Scientist: What surface does this nanobody cover on its target, a DUF4351 domain-containing protein from Polyangiaceae? These are the sequences, each numbered sequentially rather than by an antibody scheme.

Target: MAWYDICVDAQEWYQQQLEEAEQRGRFKAMARLYGIRLGRPLTEAESANLAQRLDRLGEERVGEVMLTSSPDALARWLSDPAAQ

Starting nanobody: QVQLVESGGGSVQAGGSLRLSCAASGSLSSINLLGWYRQAPGKQRELVAAIVMRTTIVYADFVKGRFTISRDNAKNTVYLQMNSLKPEDTAVYYCKAIEVDESNPVRFYDYWGQGTQVTVSS

Predicted complex (target, then binder):
């Protein structure tokens, strides 16, 4: 493997690590706001559903639900895999 | 510790504009939610607009493009530009912030401003 190829591969790997860290940070921030609204940390299942919901619906819709739902409605929404 | 002070409220004719300001007395660097709520007589307090996770903007449906939320980090201030005002926009407008402690994940602080009155006459 040429030195140039090794350097390019390492830089691509490093960029991927930065992007993953940023995405983890944004997910953690949203999960924290959900936890504040619910008055408790999210369960592992709720966190997985939140991640899938963010991917499917985007931050604006997920943020809107967090901001406008009652705590009980929010827990139900987060547990329902088909929720919009 | 953050204190929020709203200003810019007042009376205006329908179709007019107002710009609300919310000045924070502390750093906004740890703020995960920053936004505006309102409460009209006989109604519950409701979301108007918020900046979530520093950059994601959410508007309530009734805004319909008439209001714009923004922030100026150098001045520690969040704004609500309100255009095309209607009598049904008459309410007390409140600034809200949620500060999280990044070093302690169970600690957060919820702040509300004192409110500023907006009155829109026909």
């Amino acid at each position: 493997m040429a030195w140039y190829d090794i350097c390019v591969d390492a830089q691509e790997w490093y960029q991927q690590q930065l992007e993953e860290a940023e995405q983890r940070g944004r997910f953690k921030a949203m999960a924290r706001l959900y936890g504040i609204r619910l008055g408790r940390p999210l369960t592992e299942a709720e966190s997985a559903n939140l991640a899938q919901r963010l991917d499917r619906l985007g931050e604006e819709r997920v943020g809107e639900v967090m901001l406008t739902s009652s705590p009980d409605a929010l827990a139900r929404w987060l547990s329902d895999p088909a929720a919009q | 510790q953050v204190q929020l002070v709203e200003s810019g409220g007042g009376s205006v004719q329908a179709g007019g504009s107002l710009r609300l300001s919310c000045a924070a007395s502390g750093s906004l660097s740890s703020i995960n939610l920053l936004g505006w709520y309102r409460q009209a007589p006989g109604k519950q307090r409701e979301l108007v607009a918020a900046i979530v996770m520093r950059t994601t903007i959410v508007y309530a449906d009734f805004v319909k493009g008439r209001f714009t939320i923004s922030r100026d980090n150098a001045k520690n201030t969040v704004y609500l530009q309100m255009n095309s005002l209607k009598p049904e926009d008459t309410a007390v407008y409140y600034c809200k912030a949620i500060e999280v402690d990044e070093s302690n994940p169970v600690r957060f602080y919820d702040y509300w401003g004192q409110g500023t009155q907006v009155t829109v006459s026909s």

Colleague: It covers a helical surface. One stretch of the target presents Arg26, Ala29, Met30, Arg32, Leu33 and Ile36, and another presents Glu59, Glu60, Gly63, Glu64 and Leu67, so nonpolar patches lie among charged side chains. All structures and binding effects here are computed, not measured, and may be mistaken.

Scientist: The first step is V58K, in the nanobody's CDR2. What does it do?

Colleague: Val58 rests against the target's Gly63, Glu64 and Leu67. Lysine is expected to reduce affinity sharply, and the model no longer places the nanobody with confidence. Despite the nearby glutamates, a long, charged side chain probably suits this close, partly nonpolar contact poorly.

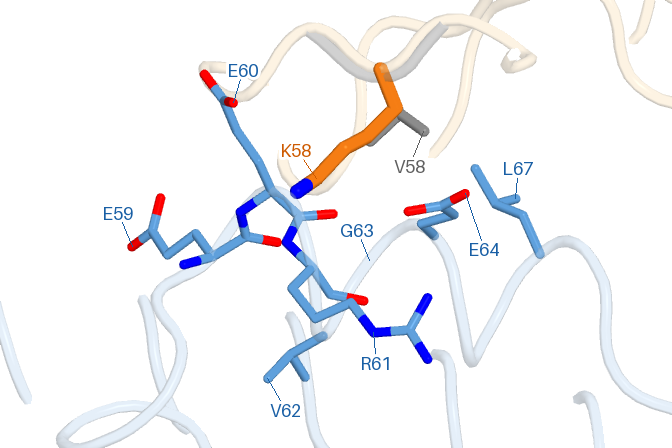
V58K laid onto the earlier design's pose near the target's Gly63, Glu64 and Leu67, with the old side chain gray, the new one orange and target residues blue. The close-ups each come from a single predicted structure, whose polar contacts are dashed; only those that persist from model to model count as bonds in the text.

Scientist: What about T55Y, in the same loop?

Colleague: Thr55 hydrogen-bonds to the target's Arg26. The predicted effect is negative. Tyr55 makes no lasting contact with the target, perhaps because its hydroxyl sits too far from the backbone to take over from threonine's.

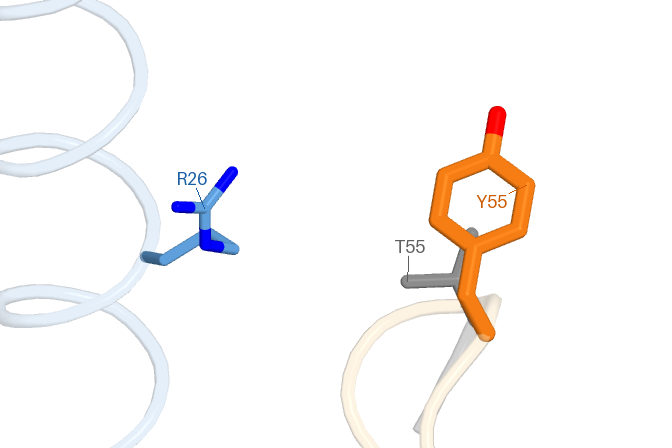
T55Y with the target's Arg26.

Scientist: And V106F, over in CDR3?

Colleague: Val106 has no stable contact with the target. With phenylalanine, predicted affinity is about the same. The ring reaches the target's Pro41, and the nanobody's Asn104 gains a backbone hydrogen bond with the target's Arg32, but these additions bring no clear benefit. Valine stays.

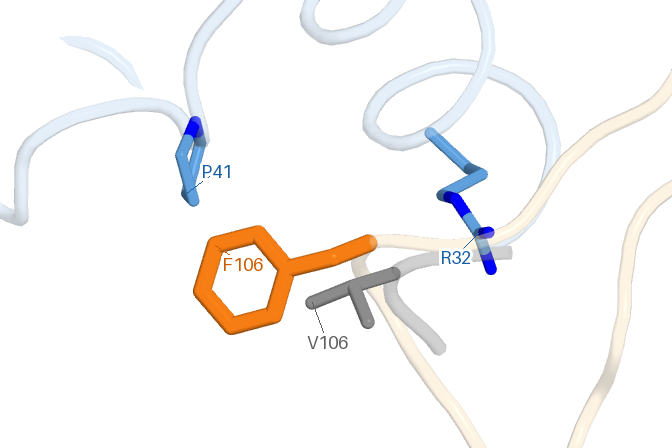
V106F with the target's Arg32 and Pro41.

Scientist: How does T55Q compare with the running best?

Colleague: That is still the starting design, with Thr55 bonded to the target's Arg26. By the model, the glutamine variant is less likely to bind. Gln55 fails to hold a contact, and the neighboring Thr56 loses its own hydrogen bond to that arginine. Being polar seems insufficient here, and threonine's short reach may be what fits.

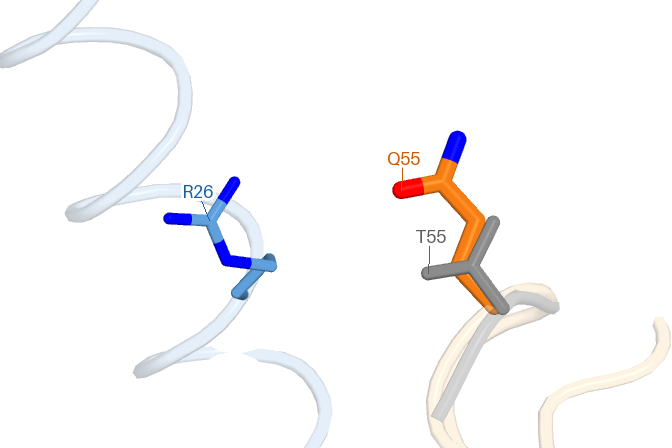
T55Q with the target's Arg26.

Scientist: What happens with M53F?

Colleague: Met53, in CDR2, lies against the target's Arg26, Ala29, Met30 and Glu59. The predicted effect is strongly negative, and no reliable binding position emerges. Methionine can bend to fit among its neighbors, whereas a rigid ring may be too broad for the space.

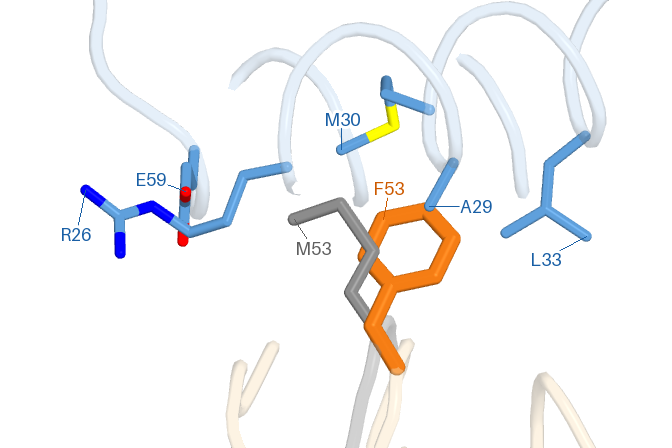
M53F among the target's Arg26, Ala29, Met30, Leu33 and Glu59.

Scientist: Next is F108Y, in CDR3.

Colleague: Phe108 leans on the target's Ile36. Tyrosine is expected to enhance affinity, and this design becomes the running best. Its ring meets the same isoleucine. The added hydroxyl might suit a partly exposed position, but the contacts themselves don't explain the gain.

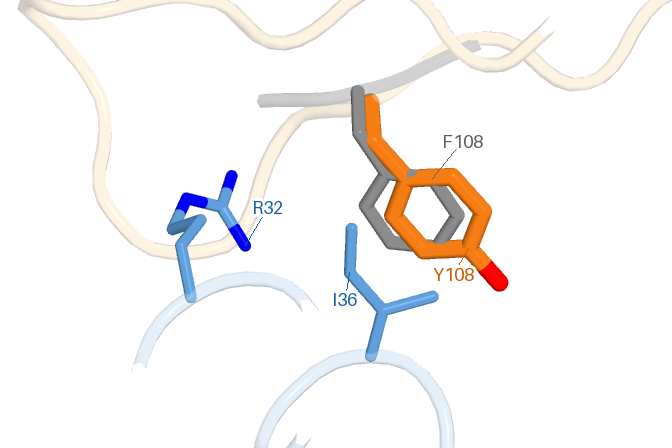
F108Y with the target's Arg32 and Ile36.

Scientist: With Tyr108 in place, what does M53L do?

Colleague: Here Met53 touches the target's Arg26, Ala29, Met30 and Glu59, and makes a backbone hydrogen bond with Arg26. The predicted effect is positive, so leucine is carried forward. Leu53 keeps that bond and the same packing, except against Glu59. A shorter, less flexible hydrophobic side chain may fill the site more neatly.

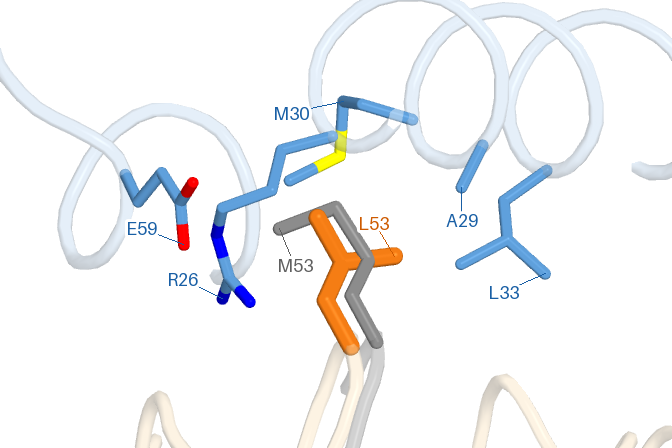
M53L among the target's Arg26, Ala29, Met30, Leu33 and Glu59.

Scientist: What does the model make of V58I?

Colleague: Val58 still sits against the target's Gly63, Glu64 and Leu67. Isoleucine leaves predicted affinity essentially unchanged. It touches the same residues, which suggests that there is room for an extra carbon but little to gain from it. The running best keeps valine.

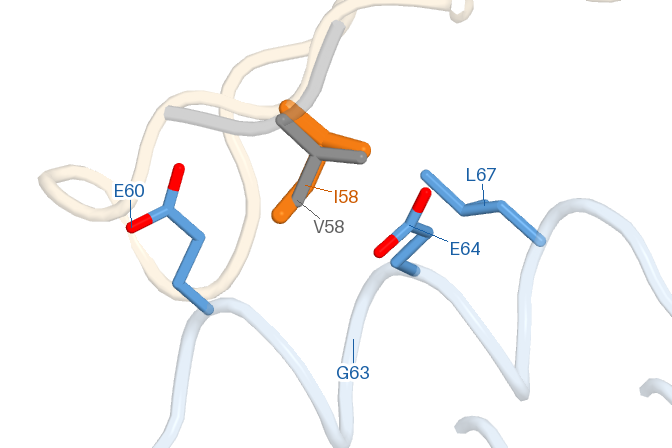
V58I with the target's Glu60, Gly63, Glu64 and Leu67.

Scientist: And its neighbor in CDR2, with I57V?

Colleague: Ile57 only grazes the target's Glu60. The predicted effect is neutral. Val57 is just as marginal a contact, so trimming this side chain probably removes nothing the interface relies on. Isoleucine remains.

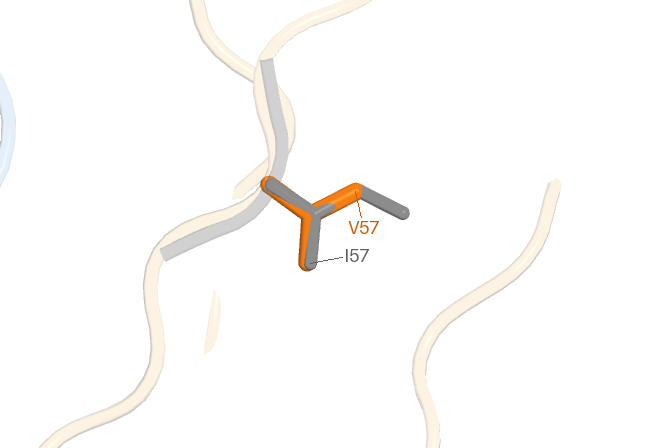
I57V, with no target residue near enough to be drawn.

Scientist: What comes of L53I?

Colleague: Leu53 nestles against the target's Arg26, Ala29 and Met30, with a backbone hydrogen bond to the arginine. The isoleucine variant is about as likely to bind, by the model. It preserves those contacts, although the nanobody's Arg54 now comes near the similarly charged Arg26. The site seems to accept either branching pattern at this size, and leucine is retained.

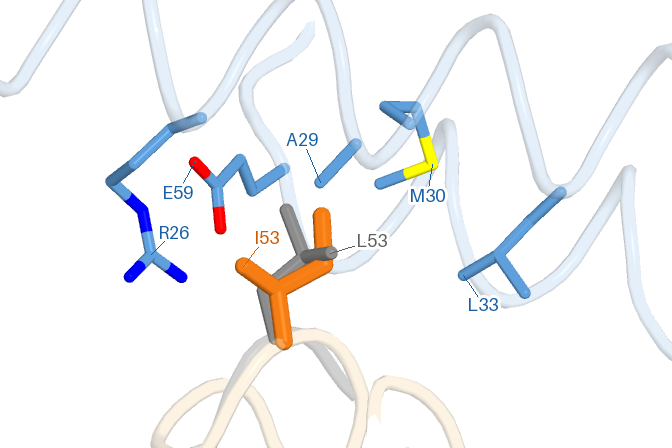
L53I among the target's Arg26, Ala29, Met30, Leu33 and Glu59.

Scientist: Back in CDR3, how does Y108S fare?

Colleague: Tyr108 covers the target's Ile36. This mutation is expected to reduce affinity. Ser108 still touches the isoleucine, but offers far less nonpolar surface, so a hydroxyl without the ring appears to be a poor substitute.

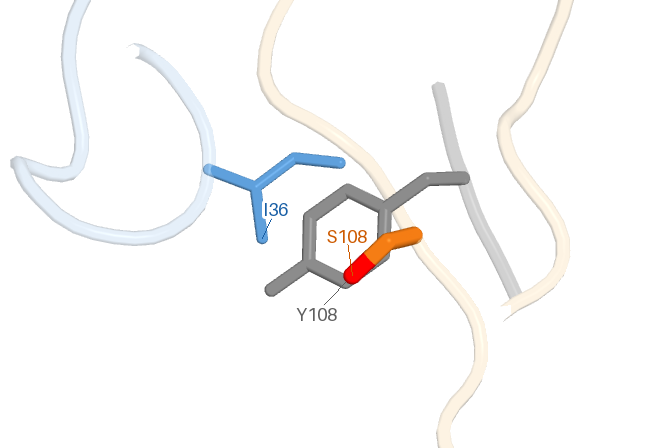
Y108S with the target's Ile36.

Scientist: The next step is L53F.

Colleague: It replaces the leucine lying against the target's Arg26, Ala29 and Met30. By the model, this variant is much less likely to bind. Phe53 touches the target's Gly25, Arg26 and Ala29, giving up Met30 and the backbone hydrogen bond. The nanobody's Thr55 also loses its bond to Arg26, and a new salt bridge from the nanobody's Arg54 to the target's Glu22 doesn't compensate. The ring probably pushes the loop out of position.

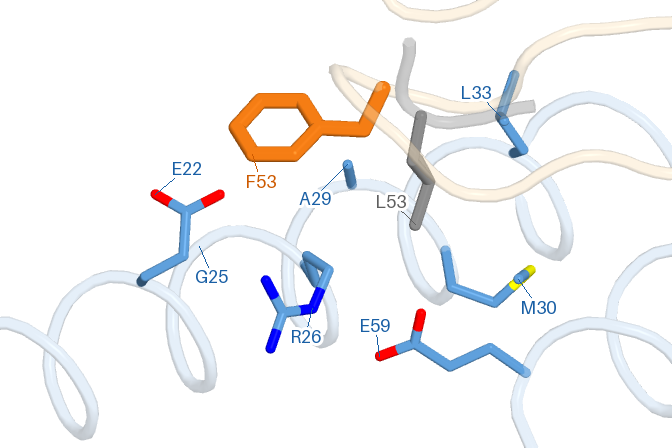
L53F with the target's Glu22, Gly25, Arg26, Ala29 and Met30.

Scientist: What about V100L, in CDR3?

Colleague: Val100 rests on the target's Arg32. The predicted effect is positive, and Leu100 joins Leu53 and Tyr108 in the running best. It keeps the Arg32 contact and extends to the target's Ala29 and Leu33, while the nanobody's Asn32 loses its contact with that leucine. The longer side chain likely covers this nonpolar patch better than valine and asparagine do together.

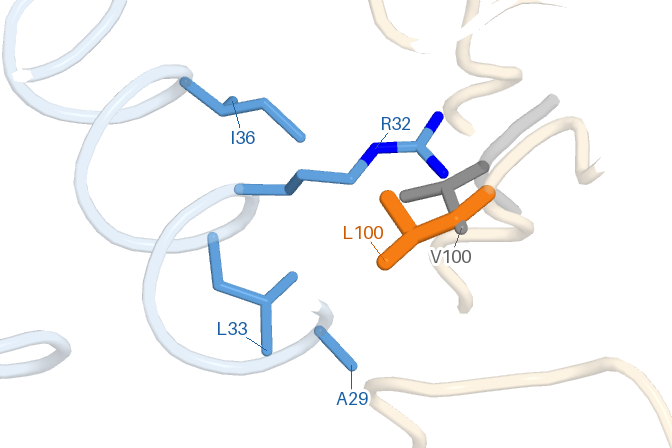
V100L with the target's Ala29, Arg32, Leu33 and Ile36.

Scientist: On that design, what does L53S do?

Colleague: Leu53 is still seated against the target's Arg26, Ala29 and Met30. Serine is expected to reduce affinity greatly. It hydrogen-bonds to the backbone of Arg26 and Met30, but packs only against Arg26. In the nanobody, Asn32 picks up a contact with the target's Ala29, and Thr55 loses its bond to Arg26. The new polar contacts apparently cannot replace the hydrophobic filling.

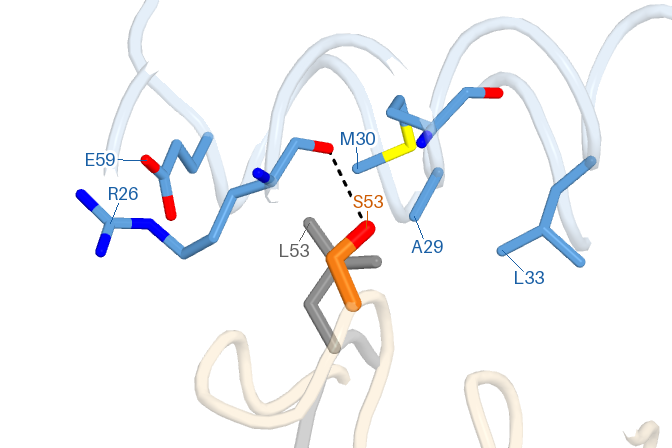
L53S among the target's Arg26, Ala29, Met30, Leu33 and Glu59.

Scientist: How about P105N, in CDR3?

Colleague: Pro105 hydrogen-bonds through its backbone to the target's Arg32. Predicted affinity hardly moves. Asn105 makes the same bond, which makes sense for an interaction that uses the main chain. Proline is kept.

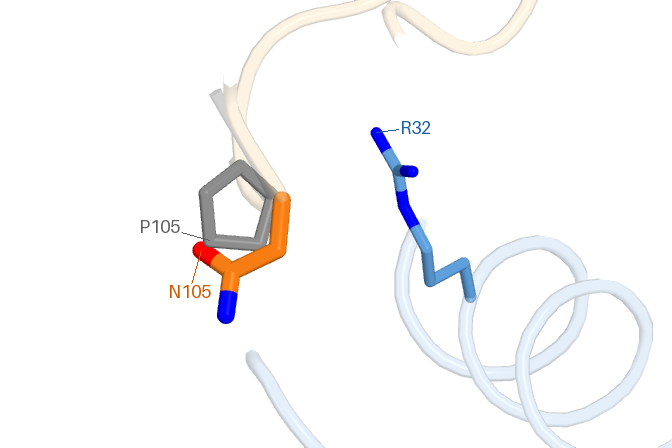
P105N with the target's Arg32.

Scientist: And P105Y?

Colleague: It starts from the same proline, with its backbone bond to the target's Arg32. No real change in affinity is expected. Tyr105 retains the bond and also lies against the arginine, yet the extra contact earns no clear advantage. Side-chain identity seems to matter little here, and proline stays.

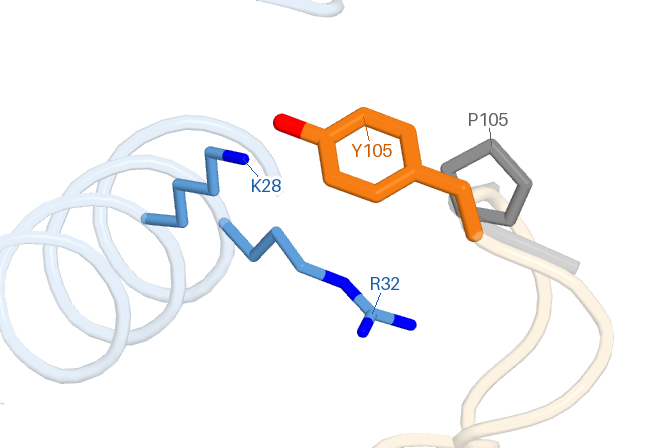
P105Y with the target's Lys28 and Arg32.

Scientist: What is predicted for Y108L?

Colleague: Tyr108 has its ring on the target's Ile36. With leucine, the nanobody is less likely to bind, by the model. Leu108 still meets Ile36, but a backbone hydrogen bond that the nanobody's Asn104 makes with the target's Arg32 in the running best disappears. Since serine also falls short, tyrosine's broad ring may both cover the isoleucine and help support the loop.

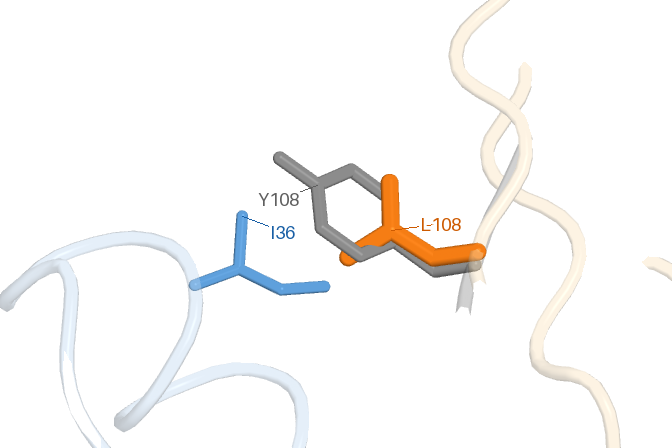
Y108L with the target's Ile36.

Scientist: Which design comes out best overall?

Colleague: The one carrying M53L/V100L/F108Y. It is predicted to be much more likely to bind than the starting nanobody, and its interface is modelled with confidence.

Final nanobody: QVQLVESGGGSVQAGGSLRLSCAASGSLSSINLLGWYRQAPGKQRELVAAIVLRTTIVYADFVKGRFTISRDNAKNTVYLQMNSLKPEDTAVYYCKAIELDESNPVRYYDYWGQGTQVTVSS

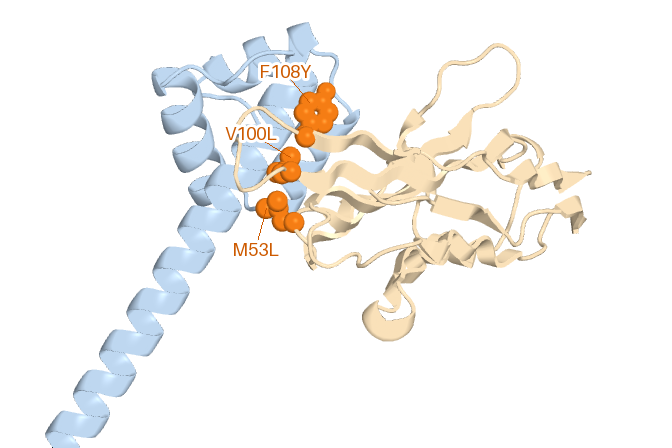
The whole final complex, with the target pale blue, the nanobody pale orange and the side chains that differ from the start shown as orange spheres.

Scientist: So what does this target want from a binder?

Colleague: The predictions favor closely fitted nonpolar side chains on its helices. Binder position 53 does best with leucine or isoleucine against the target's Arg26, Ala29 and Met30. Position 100 prefers leucine to valine, reaching the target's Ala29, Arg32 and Leu33. Position 58 takes valine or isoleucine against the target's Gly63, Glu64 and Leu67, and tyrosine leads at 108, over the target's Ile36.

The target's arginines supply polar anchors. Arg26 pairs with the binder's Thr55, and Arg32 with the CDR3 backbone, where position 105 tolerates quite different side chains. The predictions argue against phenylalanine or serine at binder position 53, lysine at 58, tyrosine or glutamine at 55, and serine or leucine at 108. They favor filling the main contact sites snugly over simply adding contacts at the edges.